User: A phenylalanine in a loop near the target's N-terminus meets both interface helices of my minibinder. The target is a DUF413 domain-containing protein from Motiliproteus, possibly just one domain of it.

Target: MATAQQQFSSFFSDRKFRDDDNFPYGFDRSGEFTPAQSAALVAHGWAMKQLATGERAPVTEEEHTFVAFCRGAHPAATVYEKAWERYTRVCQKDKHFYTVGDSRPATNSGDDFDDFDDD

Starting binder: SLLELMEERMVERIVNALKDLVDEKVEAKGGKLSKREKRKVARMITRNAYFYARRLKSRRMRRRLIREIIDYLKEFLKSQ

This is the structural model for those sequences.
Amino acid sequence: MATAQQQFSSFFSDRKFRDDDNFPYGFDRSGEFTPAQSAALVAHGWAMKQLATGERAPVTEEEHTFVAFCRGAHPAATVYEKAWERYTRVCQKDKHFYTVGDSRPATNSGDDFDDFDDD
Amino acid sequence: SLLELMEERMVERIVNALKDLVDEKVEAKGGKLSKREKRKVARMITRNAYFYARRLKSRRMRRRLIREIIDYLKEFLKSQ
């Protein structure tokens, strides 16, 4: 029964994820990610973004665990969580330079940010 | 059919997840949402529901998911 649970594919996205502003040459050429992390971002990054921002309800256990990670409940463990942590760290760099007292944990989605999550 | 039985369980999980997301958005605002905020949440939940419905193969189950969520959101929008 544990392995026979009907699997709704975790982190499904119908399009590839990219972020040309922060990664103009793609994730795999950025030097920031392992190959597995880059692949996870390309295939699943929209789902991860939607889950992290609260725009999408988690349905699978992997998605629930990912959202808990985004809320700061545990450290990054899965390839999805590690990829998302590193992705957000890169995207947050410029915003940290604007406000000294606004630095927050990488799991800033849904948490209060006194600095206004202005990213 | 077997497919419909499997998808019926998935529909129940999706419906519960969407209701939980509504609850989370309400609690994030201290239990009070303005009319505009309620409409914004309802639009977001509706988009979620259609996203999940497209992944169901049974037309009957797709319609069930959408109907359940729309009925729920009608009551949500009426709430004080």
């Amino acid at each position: 029964m544990a392995t026979a649970q009907q699997q709704f594919s975790s982190f499904f996205s119908d399009r590839k994820f990219r972020d040309d502003d922060n990664f103009p040459y793609g994730f795999d050429r950025s030097g920031e990610f392992t190959p597995a992390q880059s692949a996870a971002l390309v295939a699943h990054g929209w789902a991860m973004k939607q889950l992290a921002t609260g725009e999408r309800a988690p349905v699978t256990e992997e998605e629930h665990t990912f959202v808990a990670f985004c809320r700061g409940a545990h450290p990054a463990a899965t390839v999805y969580e590690k990829a998302w942590e590193r992705y957000t760290r890169v995207c947050q760099k410029d915003k940290h330079f604007y406000t000294v007292g606004d630095s927050r944990p990488a799991t800033n989605s849904g948490d209060d940010f006194d600095d206004f999550d202005d990213d | 059919s077997l497919l419909e039985l499997m998808e019926e369980r998935m529909v129940e999980r999706i419906v519960n997840a969407l209701k939980d997301l509504v609850d989370e958005k309400v609690e994030a605002k201290g239990g009070k949402l303005s009319k505009r905020e309620k409409r914004k949440v309802a639009r977001m939940i509706t988009r979620n529901a259609y996203f999940y419905a497209r992944r169901l193969k049974s037309r009957r189950m797709r319609r069930r998911l959408i109907r359940e969520i729309i009925d729920y959101l009608k009551e949500f929008l009426k709430s004080q």

What surrounds that phenylalanine?

Expert: It is target F8, contacted by binder M10, I14, Y52 and R55. The site also includes target F12, the loop from G54 to T60, and helical R71. Nothing here comes from an assay: the structures and all effects on binding are model predictions. Each step is compared with the incumbent, the best design so far.

User: What does R55->P do? Binder R55 lies against target F8 and F12 and hydrogen-bonds to the S9 backbone, though it is near the like-charged target R56.

Expert: The variant ranks lower. Proline keeps only the F8 contact, the pose shifts, and binder I14 loses target V59. Proline probably lacks the reach to replace arginine and may also strain helix 2.

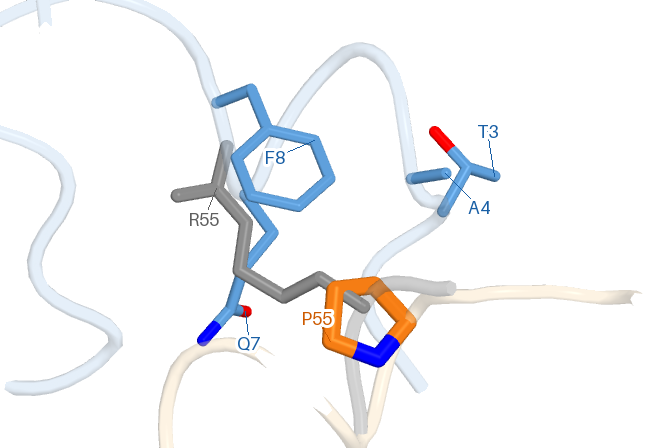
R55->P near target Q7 and F8, with the old binder overlaid on the new pose, the old side chain gray, the new one orange and target residues blue. In every panel, a dashed line is a polar contact in that particular model; the text counts only contacts that most of the models share.

User: And F51->Y? Binder F51 rests on target F12 and R56.

Expert: Computed binding goes down. Tyrosine keeps both contacts and adds hydrogen bonds to target R56 and the F12 backbone. However, the pose shifts, and binder R47 loses its salt bridge to target E55 while binder R54 gains one to target D14. Accommodating the hydroxyl may cost more than its bonds return.

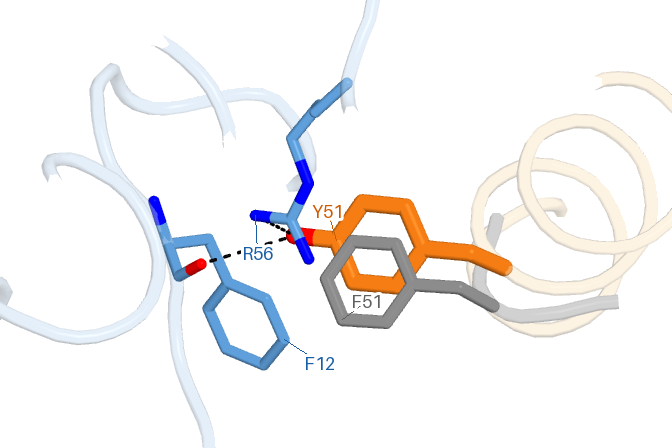
F51->Y with target F12 and R56.

User: What about N48->D + F51->W? Binder N48 hydrogen-bonds to the backbone of target E55 and A57, and F51 has its contacts with target F12 and R56.

Expert: The modelled interaction gets far weaker, and the binder adopts a different pose. D48 pairs with target K16 and R18, while W51 lies against target R15, K16, V42 and A43. Aspartate lacks asparagine's hydrogen-bond donor and tryptophan needs more room, so either could upset the original fit.

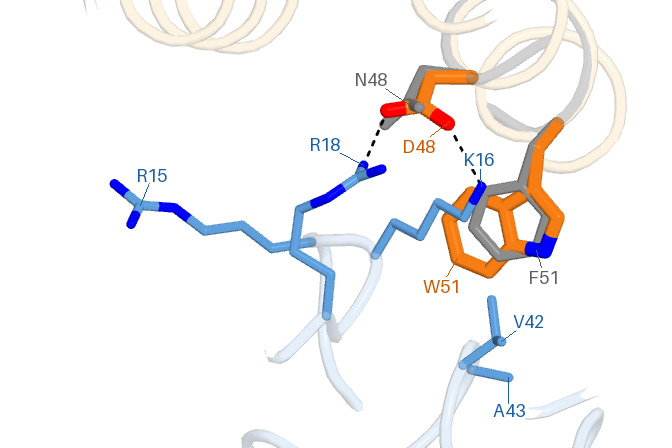
N48->D + F51->W with target R15, K16, R18, V42 and A43, the old binder overlaid on the new pose.

User: How does A17->M + R55->Y fare? Binder A17 only grazes target A57, P58 and V59, while R55 touches target F8, S9 and F12.

Expert: It ranks far lower, and the model cannot place the binder with confidence. Methionine might crowd the target loop, or tyrosine might fit poorly beside the phenylalanines; this pair cannot separate the two.

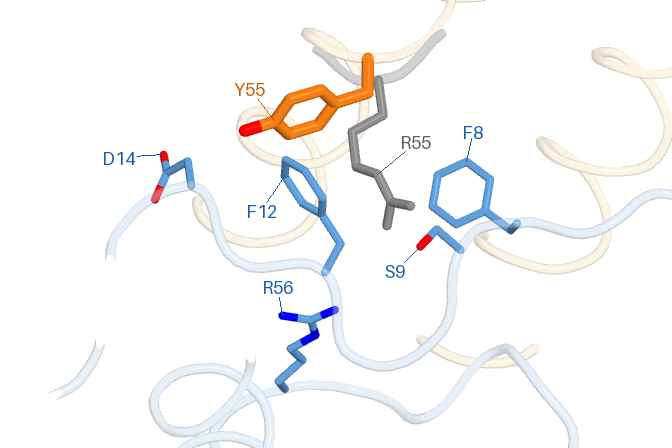
R55->Y near target F8, F12 and R56, with the variant overlaid on the earlier design's pose.

User: What happens with L21->H? Binder L21 sits against target A57.

Expert: Computed binding goes up, and this becomes the incumbent. Histidine keeps A57, adds contact with target G54 and hydrogen-bonds to its backbone. Elsewhere, binder R54 pairs with target D14, and binder I14 loses target V59. The likely benefit is a ring that can both cover the loop and satisfy an exposed backbone group, something leucine's side chain cannot do.

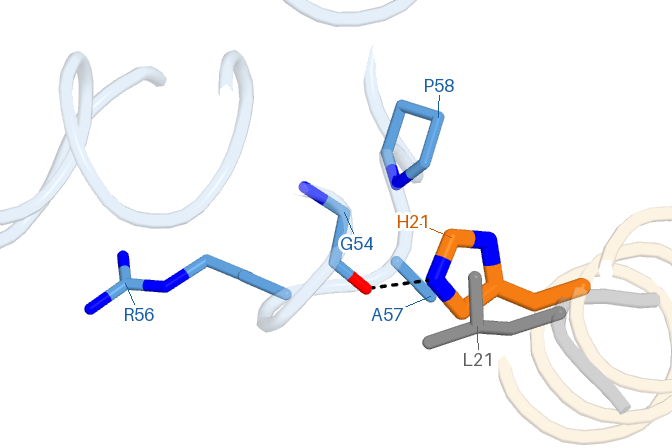
L21->H with target G54, R56, A57 and P58.

User: And A53->G + I69->T? Neither binder residue, in helices 2 and 3 respectively, touches the target consistently.

Expert: The pair ranks higher, so both edits join H21 in the incumbent. Neither new residue makes a steady contact, and the bridge from binder R54 to target D14 disappears. The contacts do not explain the gain. Smaller side chains might let the helices settle differently, but neither edit can be credited alone.

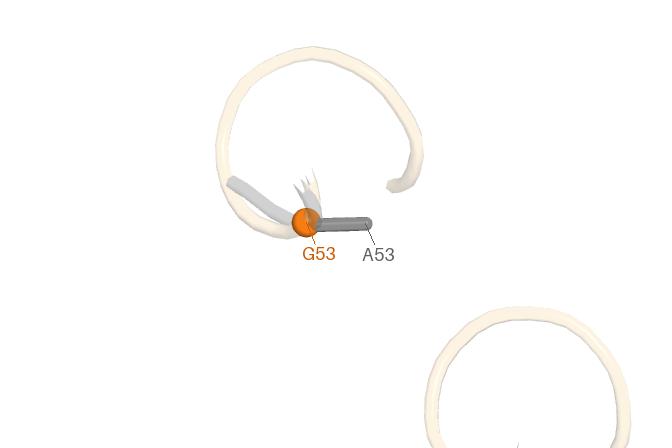
A53->G, with the old binder overlaid on the new pose and no target residue close enough to draw.

User: What does A17->L do? In the incumbent, binder A17 rests against target V59.

Expert: The modelled interaction gets much weaker, with no reliable pose. As with the methionine variant, the space beside the target loop is probably too tight for a large side chain.

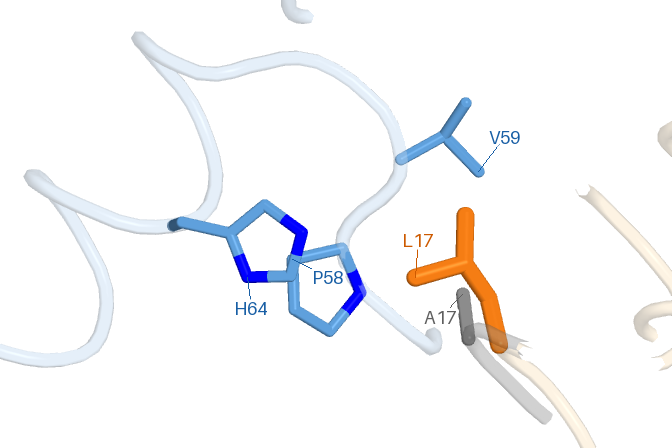
A17->L with target P58, V59 and H64.

User: How about K19->R? Binder K19, in helix 1, has no lasting contact with the target.

Expert: Computed binding drops sharply. Arginine makes no lasting contact either, and the only addition is binder H21 touching target P58. That leaves such a large loss from a charge-preserving edit unexplained.

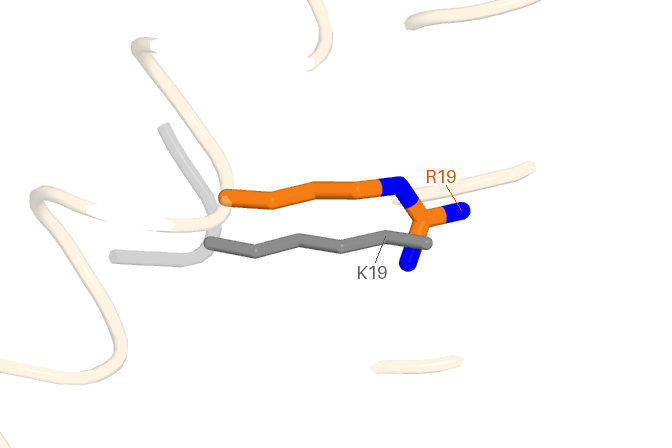
K19->R, with no target residue close enough to draw.

User: And K29->R + R36->H? Binder K29 has no regular target partner, while R36 leans on target F116.

Expert: This ranks lower. Neither new residue holds a contact, so the one with F116 is gone. Histidine may be too short to reach that ring, although the edit at 29 could also contribute.

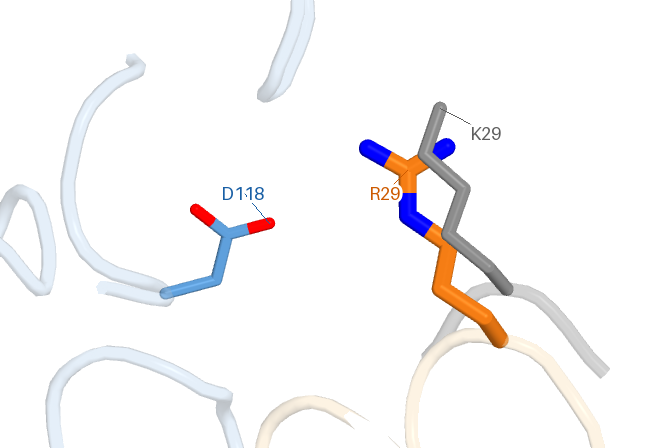
K29->R with target D118.

User: What about A17->G, at the binder alanine that touches target V59?

Expert: Computed binding falls a long way. Glycine loses V59 and just brushes target A57 and P58, while binder H21 picks up P58. Taken with leucine, this suggests that alanine's methyl fills a small gap without crowding it. Glycine may also loosen helix 1.

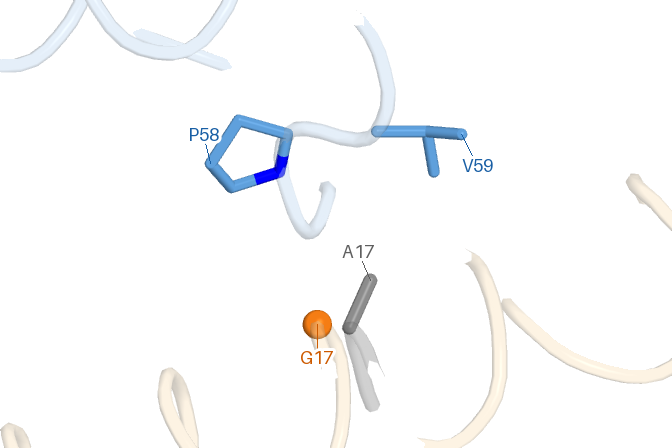
A17->G with target P58 and V59.

User: What does I70->R do? Binder I70, in helix 3, does not engage the target.

Expert: The ranking is about the same, and the incumbent stays. Arginine finds no target partner either, which probably explains the tolerance.

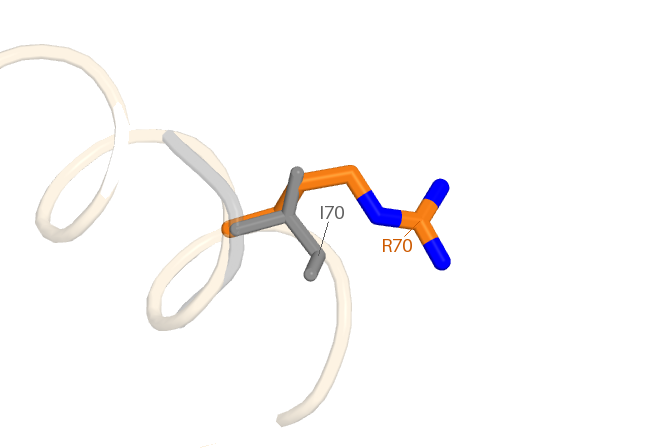
I70->R, with no target residue close enough to draw.

User: And D23->E? Binder D23, in helix 1, makes no steady target contact.

Expert: Computed binding holds roughly level, so the edit is not kept. Glutamate preserves the charge, and its extra length brings no new contact.

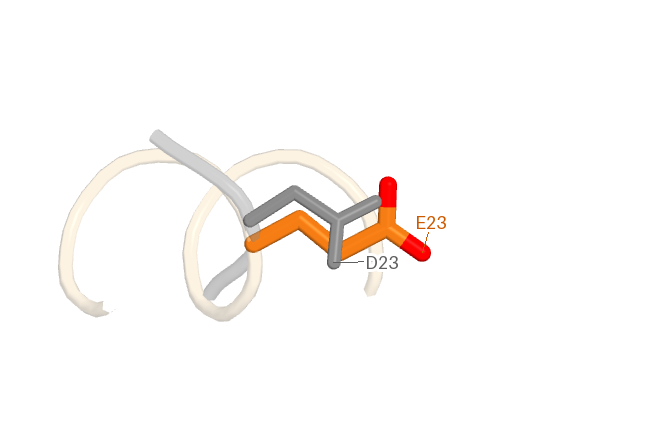
D23->E, with no target residue close enough to draw.

User: How does E68->L + K74->R fare? Both binder residues are in helix 3, without stable target contacts.

Expert: The modelled interaction gets weaker. Neither replacement engages the target, although binder H21 gains target P58 and binder R54 pairs with target D14 again. Those additions do not account for a loss, and the two edits cannot be judged separately.

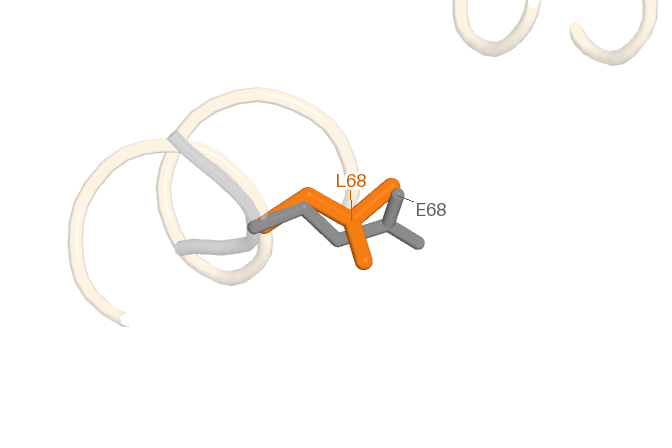
E68->L, with no target residue close enough to draw.

User: What about H21->Q + R47->Y? Binder H21 covers target G54 and A57 and bonds to the G54 backbone, while R47 forms a salt bridge with target E55.

Expert: It ranks much lower, and no trustworthy pose emerges. Glutamine can hydrogen-bond but has no ring, and tyrosine cannot form the salt bridge. Disturbing two holds on the same loop is a plausible cause, though their shares are unknown.

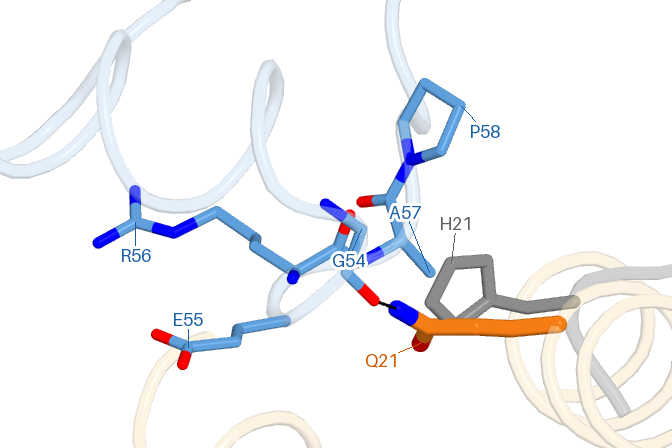
H21->Q with target G54, E55, R56, A57 and P58.

User: And T46->M? Binder T46 is in helix 2 and has no consistent target contact.

Expert: The modelled interaction is essentially unchanged, and the incumbent stands. The pose shifts, but methionine gains no steady partner on the target.

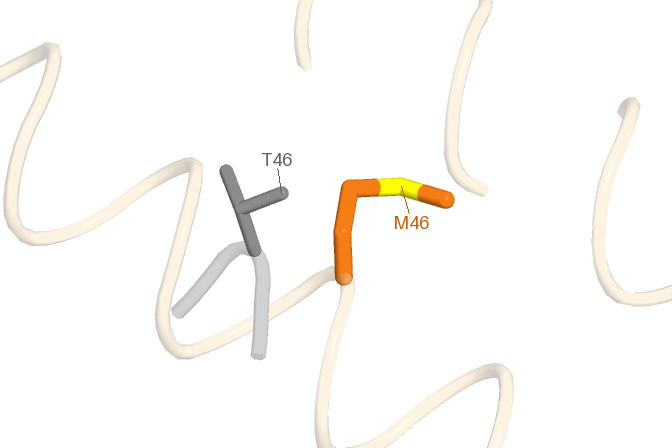
T46->M, with no target residue close enough to draw.

User: What happens with K29->Y + F51->N? Binder K29 has no steady contact, and F51 lies against target F12 and R56.

Expert: Computed binding goes down. Neither new residue holds the target, and binder R47 loses its bridge to target E55. Asparagine probably cannot replace the ring's contacts with F12 and R56, but the edit at 29 may share the cost.

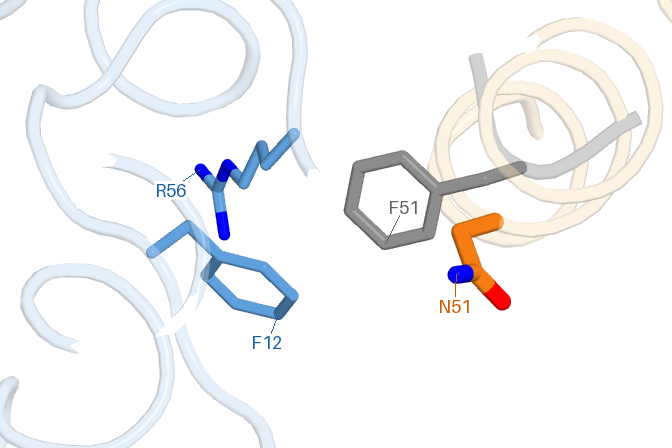
F51->N with target F12 and R56.

User: Which design is best overall, and what does this target want?

Expert: The best carries L21->H + A53->G + I69->T. It ranks far higher than the start, and its predicted interface is confident.

Final binder: SLLELMEERMVERIVNALKDHVDEKVEAKGGKLSKREKRKVARMITRNAYFYGRRLKSRRMRRRLIRETIDYLKEFLKSQ

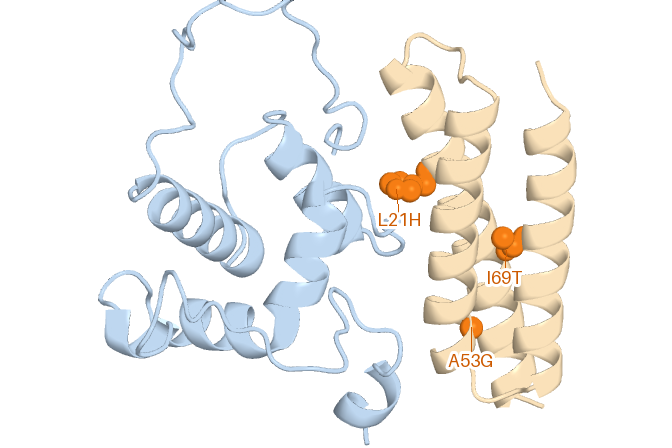
The whole final complex, with the target pale blue, the binder pale orange and side chains that differ from the start as orange spheres.

The predictions favor a binder that covers the target's two phenylalanines and grips the neighboring loop. Binder M10, I14 and Y52 give target F8 nonpolar company, long R55 spans target F8 and F12, and F51 lies against target F12 and R56. At binder position 51, phenylalanine ranks above tyrosine despite the latter's extra hydrogen bonds.

Along the loop, the model prefers alanine at binder position 17, against target V59, and histidine at 21, bonding to the target G54 backbone. Binder N48 and Y52 supply further backbone hydrogen bonds. Binder R47 and E24 provide opposite charges for target E55 and R71, and binder R36 reaches target F116, though none of these is tested alone. The G53 and T69 pair is favored for reasons the contacts do not reveal.

The predictions argue against enlarging or removing the side chain at binder position 17, putting proline at 55, and giving up the polar grip on the loop. They also advise caution away from the interface, where even K19->R carries a large computed cost.